# Nanobody substitutions against a pyridoxamine 5'-phosphate oxidase family protein

The target is a pyridoxamine 5'-phosphate oxidase family protein from Nisaea.

Target sequence: MSEKQDMDPEAIALIDRASALFSKAPENADAPFRYPVLSTVARDGSPNGRTLVLRTANPATWQATLHTDSRAEKVAELAANDAAMLVFYDQQASMQLRLKGTISQKLDKAALKAIWEKLPASTRPNYRASLSTGSAISAAGDGIAPSGALSGFENFSVLTFTTETVDILQLARSGNRRYRLDVLSGTGTWLIP

Starting nanobody, numbered sequentially along the chain: QVQLQESGGGLVQPGGSLRLSCAASGFFIYLMIMSWVRQAPGEGREWVSAIIPSQGDTYYADSVKGRFTIARDNVKNTLYLLMDSLKSDDTAVYYCARARNDNFRKGDYDIWGQGTQVTVSS

Modelled complex:
């Protein structure tokens, strides 16, 4: 019926659950949504992926930020092709969340410094290692010792994930439910799970 | 055809109340940042209030805080502005608008209604 413009209450409840898990995850180390997989496109067109820590999650826009070592392989991949997906799973909630969108790496140094200065002191040593993650080494333990007087900031970068679509899958014995929404247009629909 | 249609404006005495409505079509207001923005005669646009998607956190300009309430009805896909304790300074055309991003105080809107006139005078 063309006169009905309302959103299904079941869809509202599903989106509310996903939004709450997403937006609250950065501040809760035990939240499974804090540790999504970031999927990227390698330079040869093949898929690549890794787990990263969700640092901010904006429920108004579904935008997210992640921290990374600027020397990491994913940084070069994203410079060539910024298409990406964040995949989340929470076993207790029985929910998968997929955010499809693009990544920007273009925060200026002042913005990066502000974020760096707010990090817990315990996280900074990860950026001080003499070699970056994934570097080839001769023996276990090589290259992880902190380098001299460097702060680690020179190796610190922030990925800003801009979400275009949100795909929510709720698993349940009573029947699975899947909903997809488009962030910019404010539309959405049920999908076959 | 994405549209916003305001209604509910009118003439009211100081201290009075009005409820503005904004009917949306072509998208779900539940999924978007929605704002009320007003424009007094001869003045620029002034952001009044916003509600964000899903969780529904609300924000108000200092000039209306405590007097105005933004709300939405997802069954009717309609945004509301409940205005209490109206003052002559509240006289303006009131617009509902859909924000492109969370910088809604700075006026980055992609869809606007045509506005509804609110006049507060004795």
């Amino acid at each position: 019926m063309s006169e009905k413009q309302d959103m299904d209450p079941e869809a509202i409840a599903l989106i509310d659950r996903a939004s709450a898990l997403f937006s609250k995850a950065p501040e809760n180390a035990d939240a499974p949504f804090r540790y999504p997989v970031l999927s990227t496109v390698a330079r040869d067109g093949s898929p690549n992926g890794r787990t990263l820590v969700l640092r901010t999650a904006n429920p108004a826009t579904w935008q997210a930020t992640l921290h990374t070592d600027s020397r990491a392989e994913k940084v070069a991949e994203l410079a060539a092709n910024d298409a990406a997906m964040l995949v989340f799973y929470d076993q207790q909630a029985s929910m998968q969340l997929r955010l499809k969108g693009t990544i920007s790496q273009k925060l200026d140094k002042a913005a990066l410094k502000a974020i760096w200065e707010k990090l817990p002191a315990s996280t900074r040593p990860n950026y001080r290692a003499s070699l970056s993650t994934g570097s080839a080494i001769s023996a276990a333990g090589d290259g992880i010792a902190p380098s001299g007087a460097l702060s680690g900031f020179e190796n610190f970068s922030v990925l800003t994930f801009t979400t275009e679509t949100v795909d929510i899958l709720q698993l349940a014995r009573s029947g699975n439910r899947r909903y997809r929404l488009d962030v910019l247009s404010g539309t959405g629909t049920w999908l076959i799970p | 055809q994405v549209q916003l249609q305001e209604s509910g404006g009118g003439l009211v005495q100081p201290g009075g109340s009005l409820r503005l409505s904004c009917a949306a079509s072509g998208f779900f207001i539940y999924l978007m940042i929605m704002s009320w923005v007003r424009q007094a005669p001869g003045e620029g646009r002034e952001w009044v209030s916003a509600i964000i998607p899903s969780q529904g956190d609300t924000y108000y300009a200092d000039s209306v805080k405590g007097r105005f309430t933004i709300a939405r009805d997802n069954v009717k896909n309609t945004l509301y502005l409940l205005m209490d304790s109206l003052k002559s300074d509240d006289t303006a055309v009131y617009y509902c608008a859909r924000a492109r991003n969370d910088n809604f105080r700075k006026g980055d809107y992609d869809i606007w209604g045509q506005g509804t006139q609110v006049t507060v005078s004795s």

All effects on binding are estimated from computed structures, and none has been tested by experiment.

## The CDR1 and CDR3 loops

What does serine in place of the binder's Phe28, in CDR1, do? It is predicted to impair binding. The backbone hydrogen bond with target Gly186 and the contact with Met7 survive, but packing against Gln5 and Asp6 disappears, probably because serine is too short. Binder Gln55 also loses target Ser23 and Pro59. The starting design remains the running best.

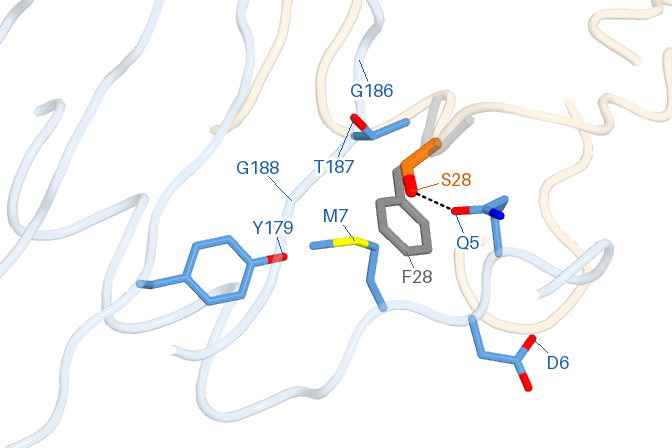
Serine (orange) in place of Phe28 (gray), with target residues including Gln5, Met7 and Gly186 in blue. The close-ups each come from a single predicted structure, whose polar contacts are dashed; the text follows the consensus of the predictions, so the two can differ.

How does phenylalanine in place of Arg100, in CDR3, fare? Predicted binding is essentially unchanged, and the substitution is not kept. Either side chain only grazes target Leu184, which may be why trading a charge for a ring matters little.

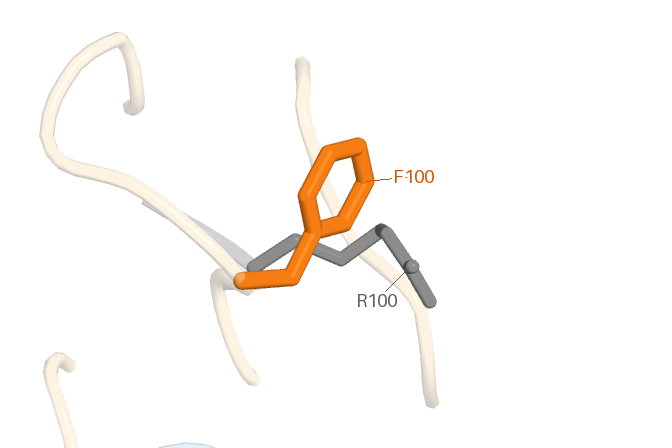
Phenylalanine in place of Arg100, with no target residue near enough to draw.

What about tyrosine in place of Met32, in CDR1? The variant ranks far worse. Methionine lies against target Gly186, whereas with tyrosine the binder cannot be placed reliably. A rigid ring may not fit where a flexible chain does.

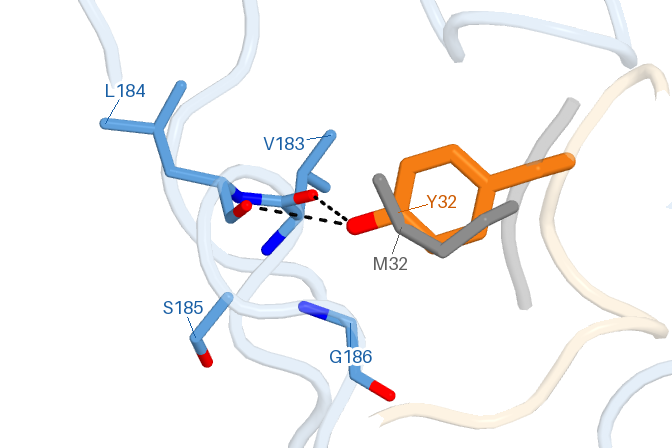
Tyrosine in place of Met32, beside target Val183 through Gly186.

What happens with glutamine in place of neighboring Leu31? Computed binding goes down sharply. Leucine nestles among target Met7, Leu181, Gly186 and Thr187, while the variant has no dependable binding orientation. Burying a polar amide in this partly hydrophobic patch is probably costly.

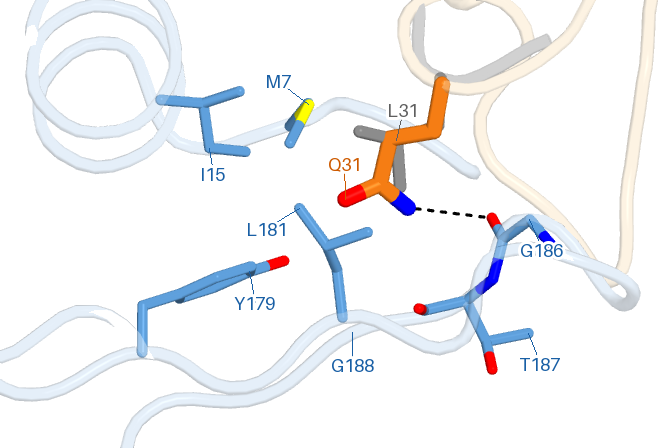
Glutamine in place of Leu31, near target Met7, Leu181 and Gly186.

How do leucine in place of Phe28 and threonine in place of Asp102 fare together? They come out far behind in the prediction. Leu28 loses target Asp6, and Thr102 in CDR3 gives up aspartate's hydrogen bond to target Asn58 and its packing against Thr61. Binder Leu31 loses target Met7, while binder Asn74 trades target Ile12 for a backbone hydrogen bond with Met7. Neither substitution can be blamed alone.

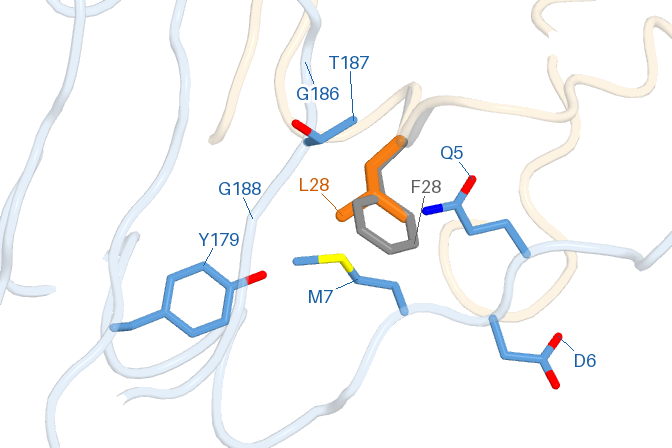
Leucine in place of Phe28, near target Gln5, Asp6 and Met7.

## CDR2 and the end of CDR1

What follows from methionine in place of Pro53, in CDR2? Predicted binding is greatly reduced. Proline rests on target Ala60, but methionine finds no lasting contact. Binder Gln55 and Asp102 also lose target Ser23 and Thr61, respectively. Proline's compact, rigid ring may help shape the loop.

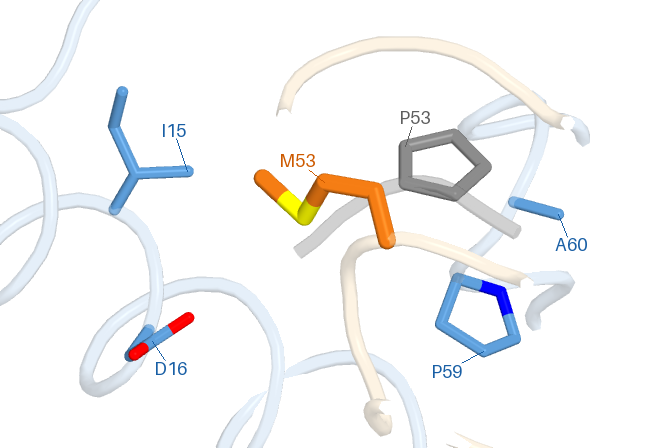
Methionine in place of Pro53, near target Pro59 and Ala60.

How does serine in place of Leu31 compare? It ranks far worse, and the complex cannot be modeled with confidence. Small, polar serine presumably cannot replace leucine's packing against target Met7 and Leu181.

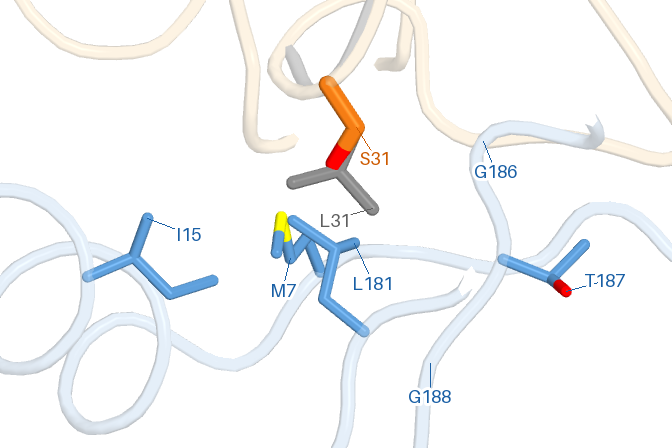
Serine in place of Leu31, near target Met7, Leu181 and Gly186.

What about tryptophan in place of Leu31? This is predicted to impair binding severely, with no reliable placement of the binder. Tryptophan is hydrophobic but bulky. Taken with glutamine and serine, it suggests that the space beside target Met7 and Leu181 selects for both moderate size and nonpolar character.

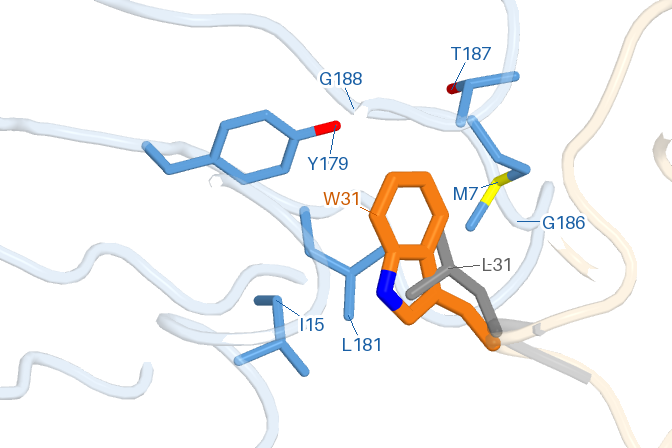
Tryptophan in place of Leu31, near target Met7, Tyr179 and Leu181.

What does tryptophan in place of Met32 do? Computed binding goes down steeply, and no trustworthy arrangement emerges. As with tyrosine, a large ring seems ill suited to methionine's spot against target Gly186. The starting design is still the running best.

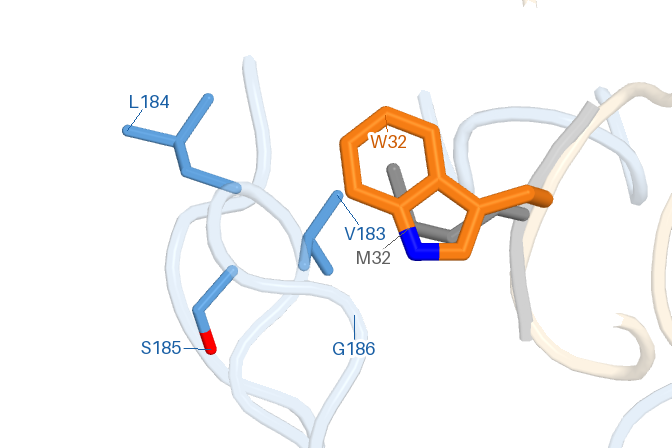
Tryptophan in place of Met32, beside target Val183 through Gly186.

How does phenylalanine in place of Ile33, in CDR1, fare? It ranks better and becomes the running best. The ring keeps isoleucine's contact with target Ala60 and adds Thr61, plausibly covering more of that loop. Other changes may contribute: binder Phe28 gains target Thr187, and framework Val75 gains target Pro9 and a backbone hydrogen bond with Met7. Meanwhile, hydrogen bonds to target Ser23 and Asn58 go, as does binder Asn74's contact with target Ile12.

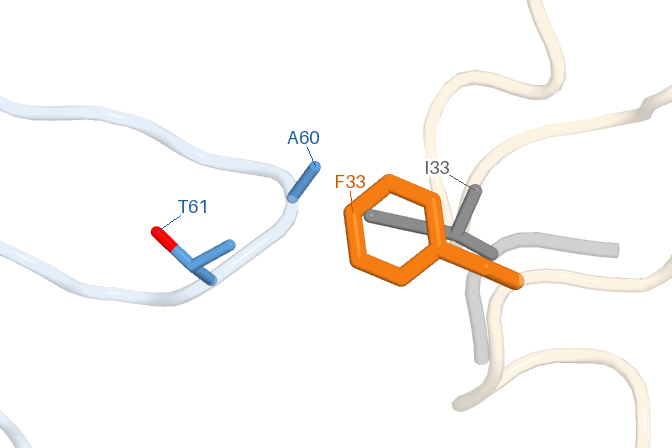
Phenylalanine in place of Ile33, beside target Ala60 and Thr61.

## Around the target's N-terminal loop and helix

What comes of tyrosine in place of Phe28, together with aspartate in place of Asn103? Predicted binding is improved, and both join the running best. Tyr28 retains target Met7 and the backbone bond with Gly186 but sheds Gln5, Thr187 and Gly188. Position 103, in CDR3, has no stable contact before or after. Binder Ala23 gains target Lys4, while binder Tyr30 loses a hydrogen bond to target Ile12 and binder Leu31 loses target Thr187. These contacts do not explain the gain, and neither substitution can take sole credit.

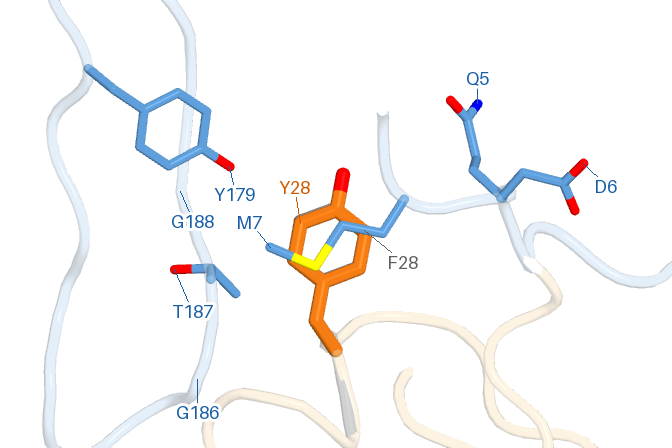
Tyrosine in place of Phe28, near target Gln5, Met7 and Gly186.

What about isoleucine in place of Phe27, in CDR1? The variant comes out far behind in the prediction, with its position on the target uncertain. Phenylalanine only brushes target Ser185, Gly186 and Thr187, so direct contacts hardly explain the drop. The ring may instead support the shape of CDR1.

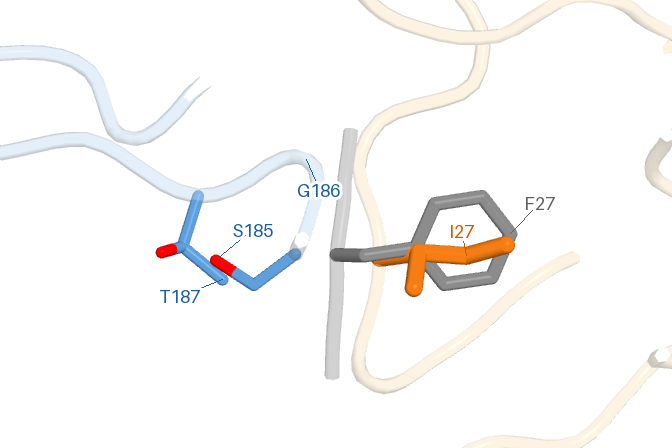
Isoleucine in place of Phe27, near target Ser185, Gly186 and Thr187.

What does leucine in place of Ser54, in CDR2, do? It is predicted to improve binding and is carried into the running best. Serine scarcely reaches target Ile15 and Pro59, whereas leucine packs against Ile15 on the helix and Trp62 on a strand. Burying this hydrophobic surface likely accounts for the gain.

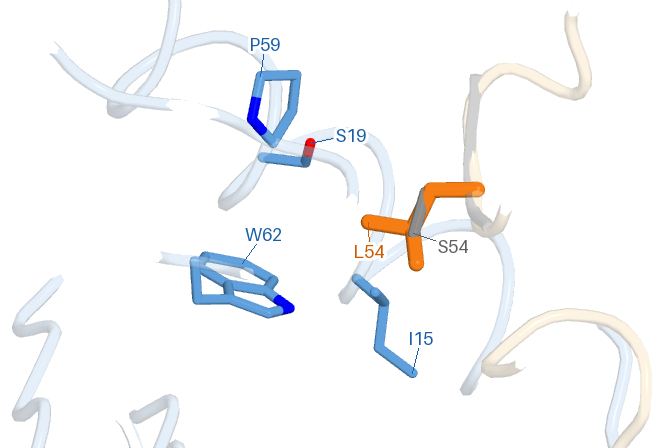
Leucine in place of Ser54, near target Ile15, Pro59 and Trp62.

How do tyrosine in place of Gly26, in CDR1, and asparagine in place of Arg98, in CDR3, fare together? The pair ranks far worse and yields no convincing complex. In the running best, glycine's backbone hydrogen-bonds to target Gln5, and arginine bonds to the backbone of target Ser185. Tyrosine may strain the loop, or asparagine may fall short, but their effects cannot be separated.

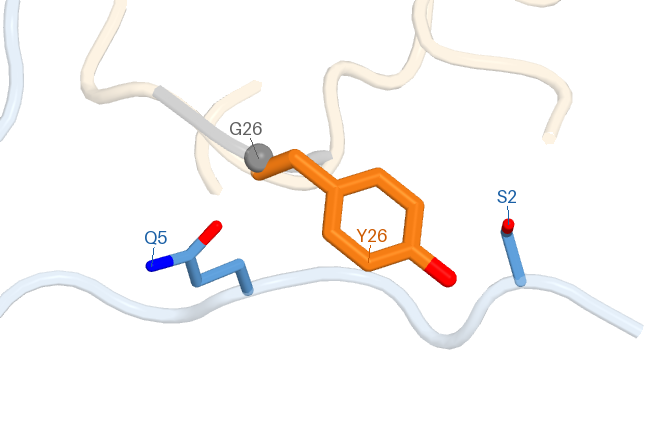
Tyrosine in place of Gly26, overlaid on the earlier design's pose, near target Ser2 and Gln5.

What happens with arginine in place of Tyr30, in CDR1? Predicted binding is greatly reduced. Tyrosine lies against target Met7, Ile12 and Ile15 and hydrogen-bonds to Asp16. Arginine forms a salt bridge with Asp16 but packs only against Ile12. Binder Val75 and Asn77 lose their hydrogen bonds to the target's N-terminal loop, though contacts appear elsewhere with target Asp6 and Thr61. The charge pair apparently cannot make up for the lost aromatic packing.

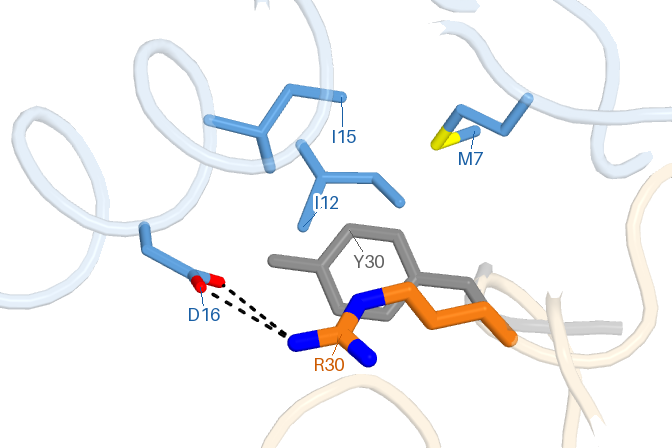
Arginine in place of Tyr30, near target Met7, Ile12, Ile15 and Asp16.

What about phenylalanine in place of Tyr28, together with serine in place of Leu54? Computed binding goes down sharply, so the running best stands. Phe28 keeps tyrosine's contacts and adds target Thr187, while Ser54 loses the packing against target Ile15 and Trp62. The earlier single substitution at position 54 suggests that losing leucine matters, although position 28 may contribute.

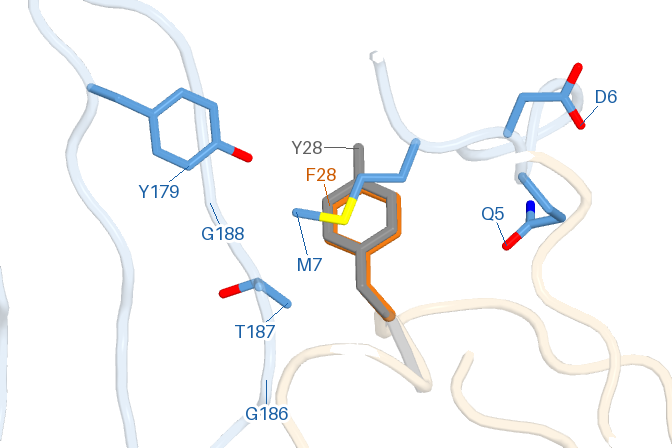
Phenylalanine in place of Tyr28, near target Gln5, Met7 and Thr187.

## The whole interface

The best design overall carries Tyr28, Phe33, Leu54 and Asp103, and it ranks far better than the start, with a confidently predicted interface.

Final sequence: QVQLQESGGGLVQPGGSLRLSCAASGFYIYLMFMSWVRQAPGEGREWVSAIIPLQGDTYYADSVKGRFTIARDNVKNTLYLLMDSLKSDDTAVYYCARARNDDFRKGDYDIWGQGTQVTVSS

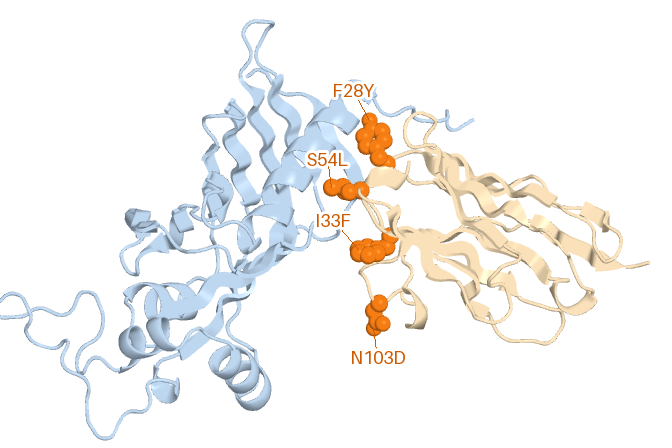
The final complex, with the target pale blue, the binder pale orange and side chains that differ from the start as orange spheres.

The predictions favor an interface centered on CDR1. Binder position 28 suits an aromatic ring against target Met7, with a backbone bond to Gly186. Position 30 suits tyrosine, which both covers the target helix and bonds to Asp16. Positions 31 and 32 favor medium-sized nonpolar chains, leucine and methionine, near target Gly186, and positions 27 and 33 favor phenylalanine over isoleucine.

In CDR2, the predictions favor proline at 53 against target Ala60 and leucine at 54 against target Ile15 and Trp62. Binder Gly26, Val75, Asn77 and Arg98 add modeled hydrogen bonds, though none is varied alone.

The predictions argue against polar or oversized residues at 31, large rings at 32, serine at 28 or 54, and giving up aromatic packing at 30 for a salt bridge.